# A nanobody against the helical face of a DUF7662 protein

A glutamate on one helix of the target, a DUF7662 domain-containing protein from an unclassified Paenibacillus, met every CDR of the starting nanobody at once. Beside it lay a hydrophobic patch, bordered by an arginine and a short strand.

Target sequence: MFKFENISRVLQLTDNNQATLKIEHLNELVKEIDPDGFPNSAYDKSWRTWWSNNKSSPKRQCHAWLSVGWQTDVSKSKQGEYITFIRE

Starting nanobody: QVQLVESGGGSVQAGGSLRLSCAASGSVFNIVTMGWYRQAPGKQRELVAAITYGGSTNYADFVKGRFTISRDNAKNTVYLQMNSLKPEDTAVYYCKARKLLQGEIDLIVKYWGQGTQVTVSS

The two are predicted to dock like this:
Amino acid sequence: MFKFENISRVLQLTDNNQATLKIEHLNELVKEIDPDGFPNSAYDKSWRTWWSNNKSSPKRQCHAWLSVGWQTDVSKSKQGEYITFIRE
Amino acid sequence: QVQLVESGGGSVQAGGSLRLSCAASGSVFNIVTMGWYRQAPGKQRELVAAITYGGSTNYADFVKGRFTISRDNAKNTVYLQMNSLKPEDTAVYYCKARKLLQGEIDLIVKYWGQGTQVTVSS
Repeated sequence: MFKFENISRVLQLTDNNQATLKIEHLNELVKEIDPDGFPNSAYDKSWRTWWSNNKSSPKRQCHAWLSVGWQTDVSKSKQGEYITFIRE
Repeated sequence: QVQLVESGGGSVQAGGSLRLSCAASGSVFNIVTMGWYRQAPGKQRELVAAITYGGSTNYADFVKGRFTISRDNAKNTVYLQMNSLKPEDTAVYYCKARKLLQGEIDLIVKYWGQGTQVTVSS
């Protein structure tokens, strides 16, 4: 089971081409699959890299949103507070 | 709004089985996950099992293998089949749903049922 699968479901339910989600709420969804939730790098000074769309590994979290046609836009996001997702 | 109604609780001897049901009604369109939690006296509420809309499941370590969560999407209902029950399973069992509310900031909100008592005697 992919740890971040619930993020895919949230984005599939979104009607708009932009979704701005509280990181706190996403973390609670992830904790339903893995009680450890998001790592520190999702919150600390490396957060832009953690939330990036880089597909360097098949286990990277970005597959949760890229697989359903969405991307993060960290320029419309705020460290520790919310992440903005966009699609065409 | 979402209303969650649990049923199927009761008293059973150790080794027995119970099947809990949770029916969701109201605005159920954007439910992301549903799950079962339990709370024994003097303890914190803890996850028992969760299921996504797509049917992926997760179980707490203490119940894996004995309990099975399932769903009927046509009835907006989730079930917890509880087998090989032990006295330490005695608790109030709560149904929980998480729902997406879209807006300028999108929110994922929780809804809880009233709970159903499960009592397992030795």

All structures and effects described here were computed predictions, unverified by measurement. Numbering runs sequentially along each chain rather than by an antibody scheme.

That glutamate, target E32, formed salt bridges with binder K96 and R98 and hydrogen bonds with binder T33 and N58. Binder V32, L100 and I108 covered the patch of target V10, L13, L21 and L29. Binder Y53 rested on the arginine, target R9, while binder D106 paired backbones with target T20 in the strand. Each mutant was made from the working design, the best nanobody up to that point.

## The strand edge and the hydrophobic patch

The T33R+Q102K+D106L mutant was predicted to bind far less strongly than the starting design. Binder T33 had hydrogen-bonded to target E32, and binder Q102 and D106 to the target backbone at D15 and T20. No reliable pose emerged, so the damage could not be traced to one edit.

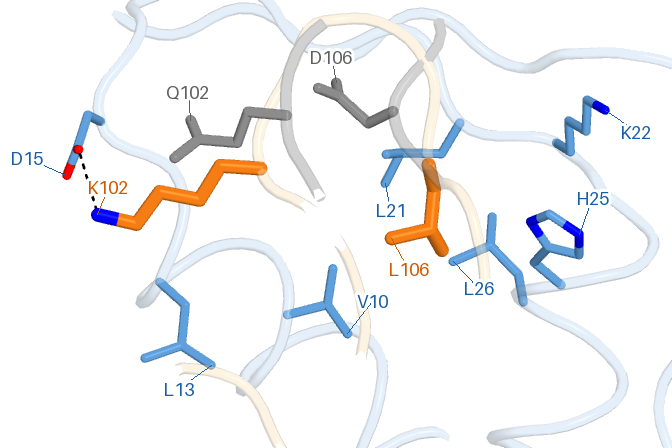
D106L and Q102K near target L13, D15 and L21, with old side chains gray, new ones orange and target residues blue. Here and below, any dashes link polar atoms that lie close in one sampled model; the discussion ignores those that don't recur across predictions.

Modelled next was I31A+I105F, which appeared to impair binding severely. Binder position 31 lost its backbone hydrogen bond to target R9 and only grazed L13, while the phenylalanine failed to keep isoleucine's contact with target T20. Binder Y53, N58 and L107 also lost packing, suggesting a disturbance well beyond the edited sites.

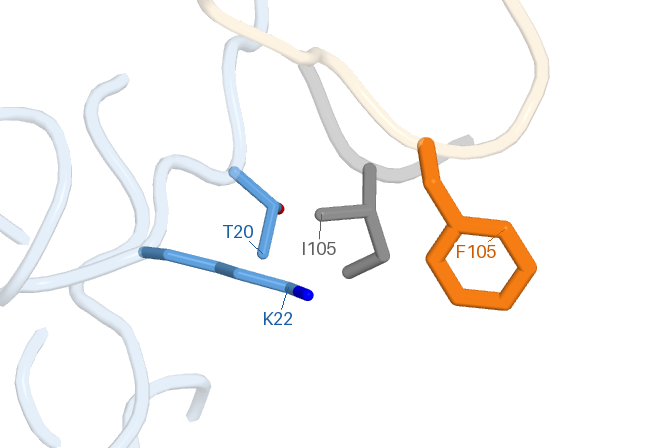
I105F beside target T20 and K22.

With Q102G+L107E+K110P, recognition of the target was predicted to continue essentially unaltered. Glycine gave up the contacts with target T14 and D15, while binder E107 stayed against target H25 and formed a salt bridge with K22. Binder position 110 had no lasting contact either way. Gain and loss may have cancelled, and the edits were not kept.

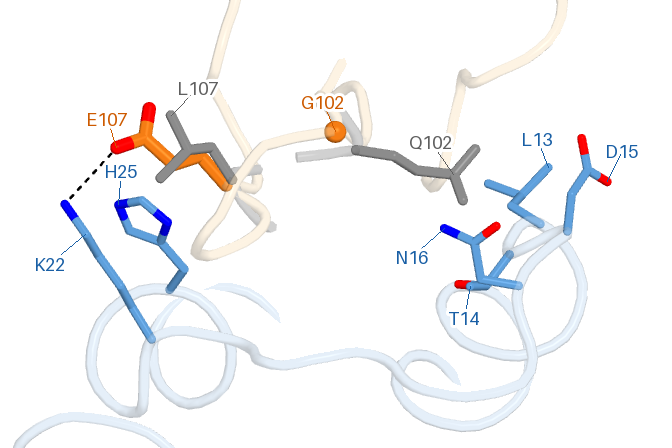
L107E and Q102G with target T14, D15, K22 and H25.

The modelled interaction between the target and the V32A+T33I+T57S mutant suffered greatly. Binder V32 had lain against target R9, V10 and L29, whereas binder T57 had only brushed target M1. The mutant could not be placed with confidence. Plausibly alanine covered too little of the patch, or isoleucine missed the hydroxyl that had bonded to target E32.

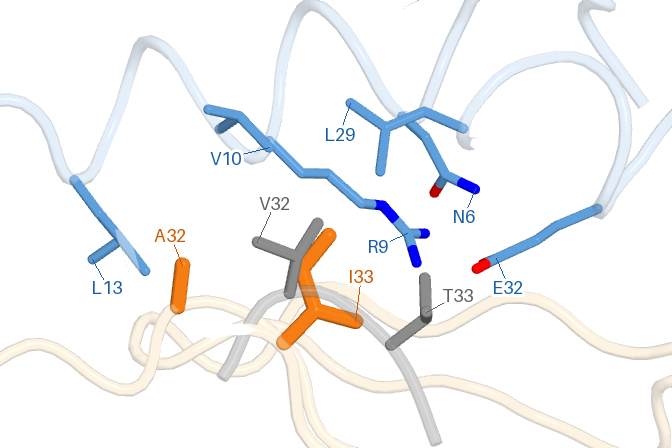
V32A and T33I facing target R9, V10, L29 and E32.

For F29H+L100Y, the computed consequence for complex formation was a large loss. Binder position 29 still only skimmed target L13. The tyrosine kept leucine's contacts with target V10 and L13, reached L21 and hydrogen-bonded to T14. However, binder V32, L107 and I108 each lost a packing partner, so the larger ring may have displaced its neighbours.

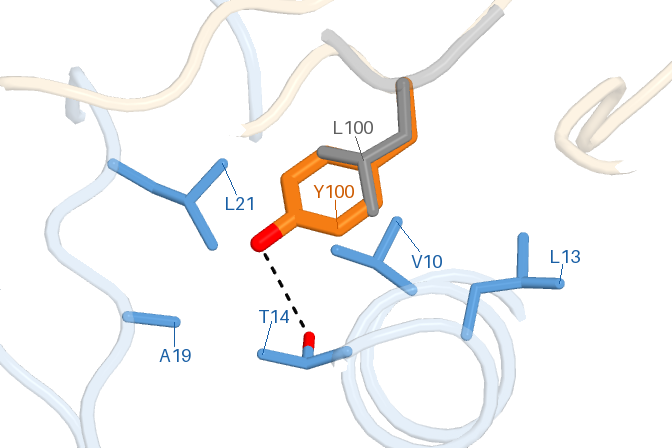
L100Y among target V10, L13, T14 and L21.

As for F29G+I108Y, predicted binding suffered badly. Glycine removed a marginal contact with target L13. The tyrosine still touched target V10, H25 and L29, but lacked isoleucine's contact with L21 and its backbone hydrogen bond to H25. Binder V32 also came away from target V10 and L29, as though the patch could not accommodate the ring.

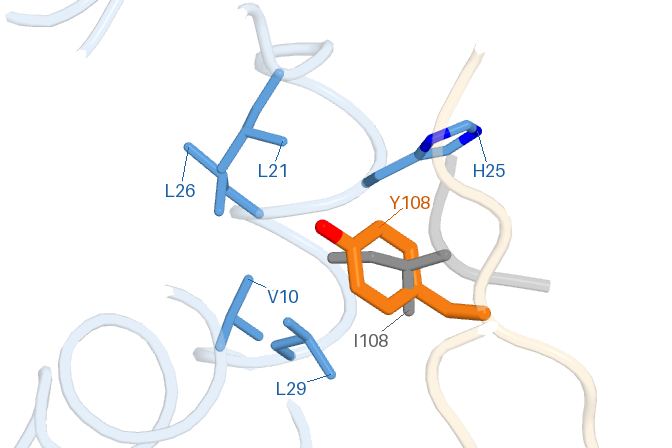
I108Y against target V10, L21, H25 and L29.

## The two helices and their margins

The S56T+L107R mutant was expected to bind about as strongly as the working design, still the original nanobody. Threonine preserved serine's hydrogen bond to target E5 and added contact with M1. Arginine stayed on target H25 but left K22, a like charge. Both binder positions seemed tolerant, though neither edit was adopted.

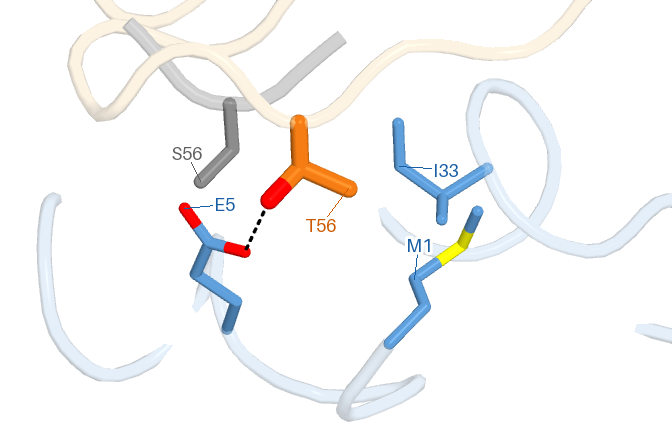
S56T near target M1, E5 and I33.

When V32T+Q102V was modelled, it appeared to weaken binding sharply, and no dependable pose remained. Threonine resembles valine in shape but would bring a hydroxyl toward nonpolar target V10 and L29. Valine at binder position 102 could not reproduce glutamine's hydrogen bond to target D15. Since glycine had been tolerated there, V32T was the likelier cause, although unproven.

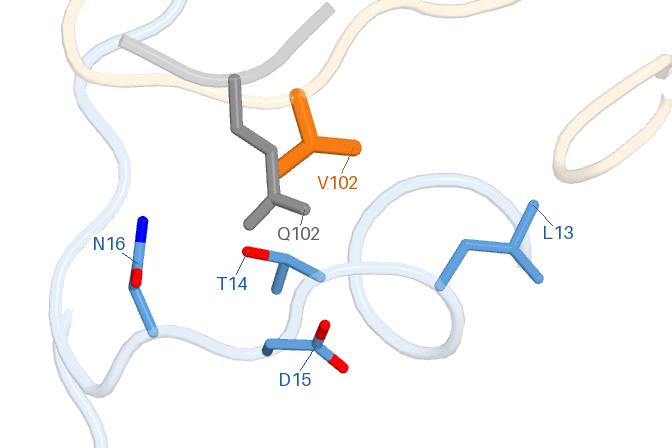
Q102V beside target L13, T14, D15 and N16.

With T52V+Y53T+I108S, recognition was expected to deteriorate steeply. Binder V52 sat more closely on target E5 and reached I33, but binder T53 lost tyrosine's contact with target R9. Serine reduced isoleucine's broad packing to a faint touch on target L29. The pose shifted and binder V32 left the patch, consistent with a loss of hydrophobic support.

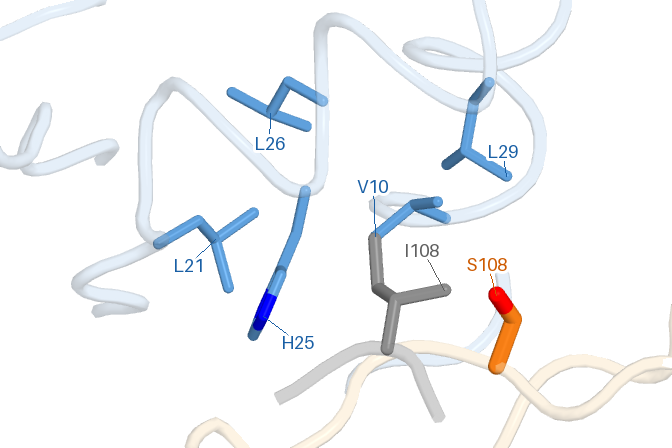
I108S with target V10, L21, H25 and L29.

The computed interaction between the target and the Y53F+R98E+D106N mutant was largely unaffected. Phenylalanine still rested on target R9, and asparagine kept the backbone pairing with target T20. Binder E98 retained packing on target L29 but lost the salt bridges to E28 and E32, and put a negative charge near the latter. A new hydrogen bond from binder Y37 to target E32 may have compensated. The working design stayed unchanged.

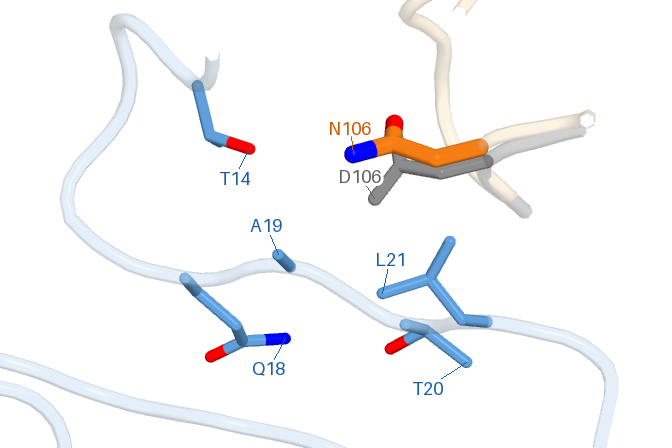
D106N alongside target A19, T20 and L21.

For V32I+R98N+I108F, the predicted result was a large loss of binding. Binder I32 touched target N6 and R9 but no longer V10 or L29, and binder N98 offered only a hydrogen bond to target E32. Phenylalanine, like tyrosine before it, lost target L21 and the backbone bond to H25. The pairing with target T20 broke too, again suggesting that a ring fitted poorly at binder position 108.

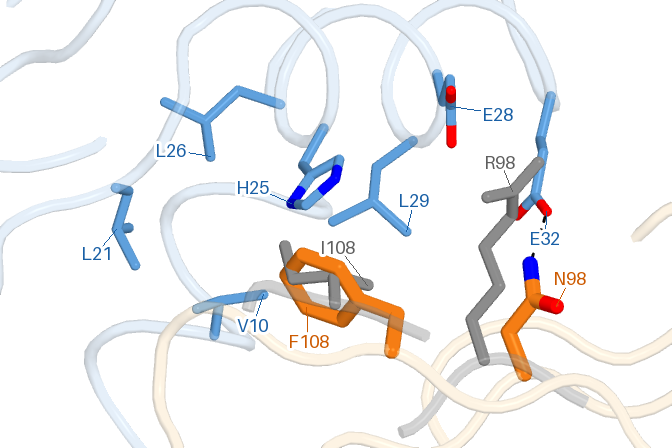
I108F and R98N with target L21, H25, L29 and E32.

In the case of N58V+I105G, modelled binding suffered heavily. Binder N58 had bonded to the backbone of target E32 and touched I33, while binder I105 had rested on target T20. Valine's side chain cannot make that bond, and glycine may have loosened CDR3, but without a trustworthy pose both explanations remained conjecture.

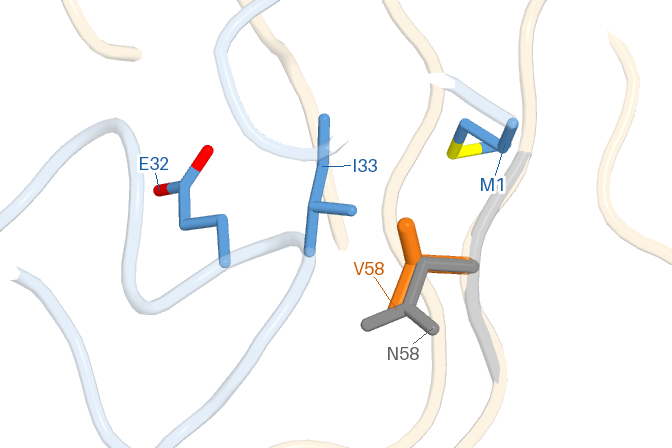
N58V near target M1, E32 and I33, with the mutant laid onto the earlier design's pose.

## CDR3 between the strand and the acidic helix

The R98A+Q102L mutant was predicted to bind less strongly. Alanine scarcely reached target E32, surrendering arginine's salt bridges and its packing on E28 and L29. Leucine exchanged glutamine's contacts with target T14 and D15 for one with L13. Because glutamate had been tolerated at binder position 98, reaching target L29 may have mattered more than positive charge.

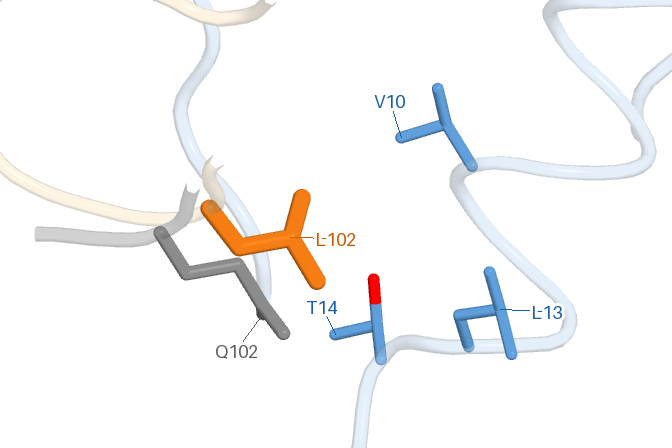
Q102L near target V10, L13 and T14, with the old binder laid onto the new pose.

Modelled next was D106N+K110E, which appeared to enhance binding. Asparagine kept the backbone pairing with target T20 and contact with L21, though it packed less along the strand. Binder position 110 had no persistent contact before or after. Elsewhere, binder Q102 gained a hydrogen bond to the backbone of target L13, and binder T52 and N58 gained packing. These contacts did not reveal which edit helped, and both entered the working design.

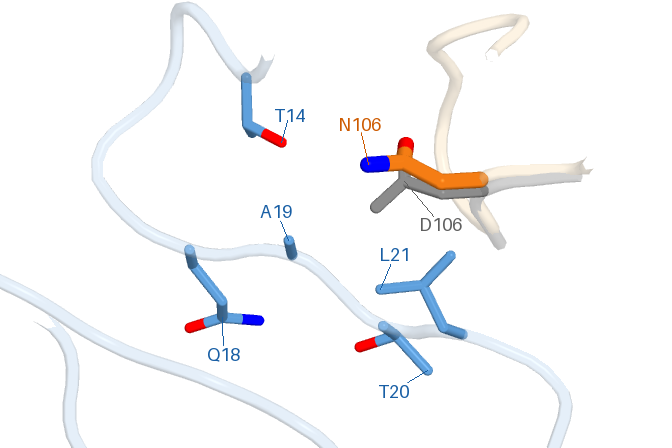
D106N beside target T14, A19, T20 and L21.

With V28T+V32I+R98F added, recognition was predicted to improve. Binder position 28 remained off the interface. Isoleucine kept valine's contacts with target R9, V10 and L29 and added N6. Phenylalanine gave up the salt bridges but lay across target E28, L29 and E32, whose side-chain carbons could suit a nonpolar ring. All three edits were carried forward. V32I had earlier appeared in a much poorer mutant, a reminder that an edit cannot be judged apart from its companions.

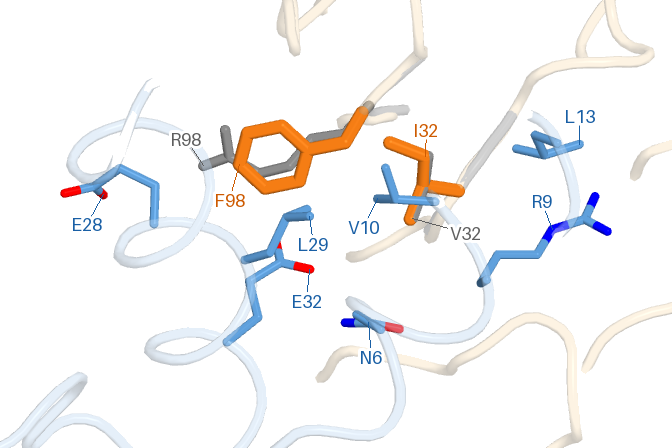
V32I and R98F against target R9, V10, E28, L29 and E32.

## CDR1, CDR2 and the N-terminal helix

The predicted interaction between the target and the I32A+Y53R mutant suffered severely, and no convincing pose was found. Alanine removed most of a side chain that had spanned target N6, R9, V10 and L29, while arginine put a positive charge where tyrosine had met target R9. Lost packing, repulsion or both could have been responsible.

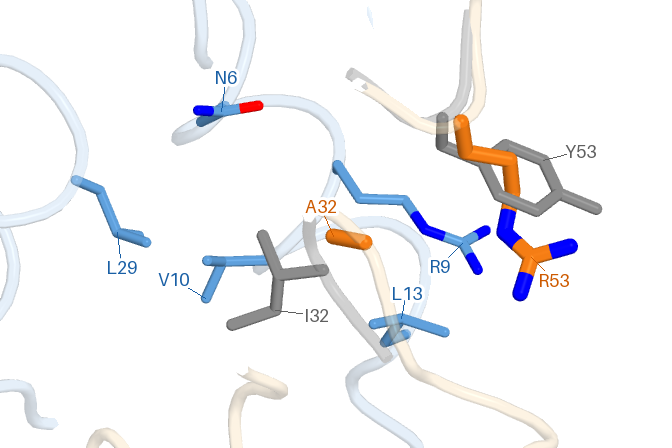
I32A and Y53R near target R9, V10 and L29, with the mutant laid onto the earlier design's pose.

For G54D+S56V, the computed effect on complex formation was a gain. Where glycine had merely grazed target E5, aspartate formed a salt bridge with target R9. Valine lost serine's hydrogen bond to target E5 but touched both M1 and R9. Target R9 left binder I31 and I32 and also met binder T52, suggesting that CDR2 now supplied it with both a countercharge and close packing. Both edits joined the working design.

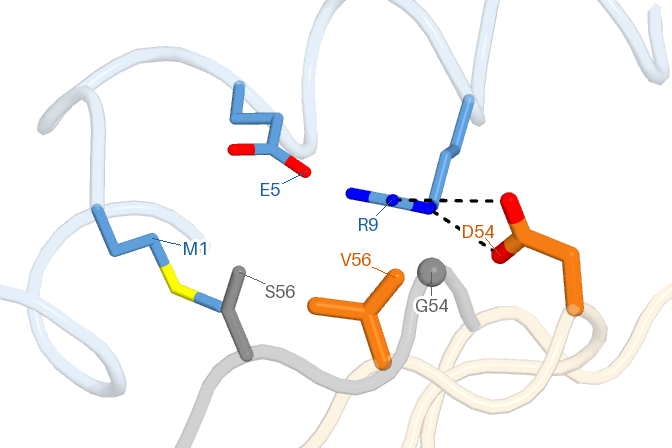
S56V and G54D around target M1, E5 and R9.

Turning to T33R+L100P, expected binding fell drastically, leaving no credible pose. Binder T33 had hydrogen-bonded to target E32, and binder L100 had covered target V10 and L13. Arginine may have been too bulky despite its complementary charge, as both mutants carrying it fared badly, but proline could also have distorted CDR3.

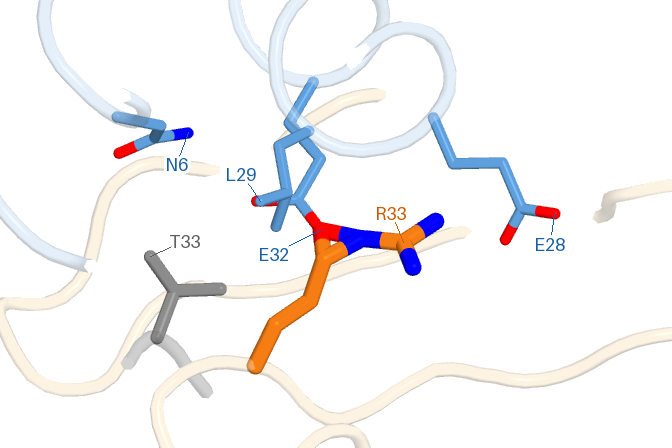
T33R near target N6, E28, L29 and E32.

The T52S+V56P mutant was predicted to bind about as strongly as the working design. Serine kept threonine's packing on target R9 and added a hydrogen bond, while proline held R9 but lost M1. Binder Y53 also bonded to the backbone of target R9. The extra hydrogen bonds brought no evident advantage, and the edits were not retained.

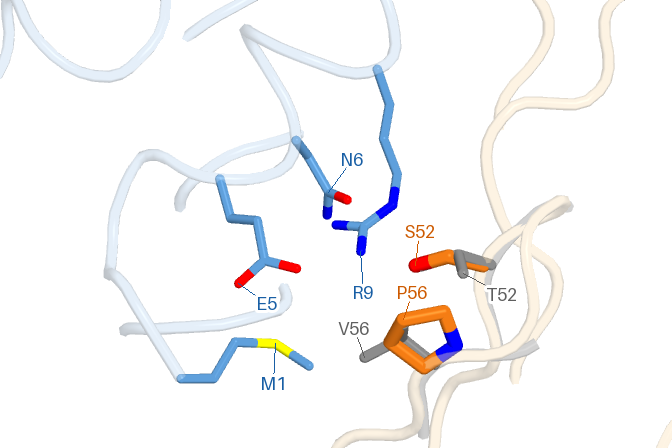
V56P and T52S beside target M1, E5, N6 and R9.

## The whole interface

The best design overall was V28T+V32I+G54D+S56V+R98F+D106N+K110E. It was predicted to bind far better than the starting nanobody, and its interface was modelled with confidence.

Final sequence: QVQLVESGGGSVQAGGSLRLSCAASGSTFNIITMGWYRQAPGKQRELVAAITYDGVTNYADFVKGRFTISRDNAKNTVYLQMNSLKPEDTAVYYCKAFKLLQGEINLIVEYWGQGTQVTVSS

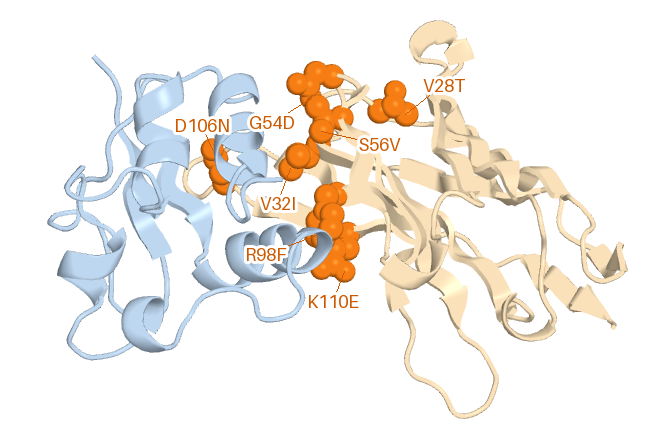
The final complex, with the target pale blue, the binder pale orange and side chains that differ from the start as orange spheres.

The predictions favored branched aliphatic side chains over the target's hydrophobic patch: valine or isoleucine at binder position 32, leucine at 100 and isoleucine at 108. Binder position 98 seemed to need enough reach to meet target L29, and phenylalanine served without any salt bridge. Because edits always came in groups, these preferences remained inferences.

Around that core, the models favored hydrogen bonds from binder T33, Y37 and N58 to target E32, and backbone pairing from binder N106 to target T20, with binder I105 packed alongside. Target R9 was best accommodated by an aromatic residue at binder position 53, aspartate at 54 and a compact nonpolar residue at 56. Binder positions 107 and 110 allowed more variety.

The changes to avoid, by the same predictions, were alanine or threonine at binder position 32, arginine or isoleucine at 33, alanine at 98, tyrosine or proline at 100, and a ring or serine at 108. The favored designs kept the core snug and aliphatic while adding complementary packing and charge at its rim.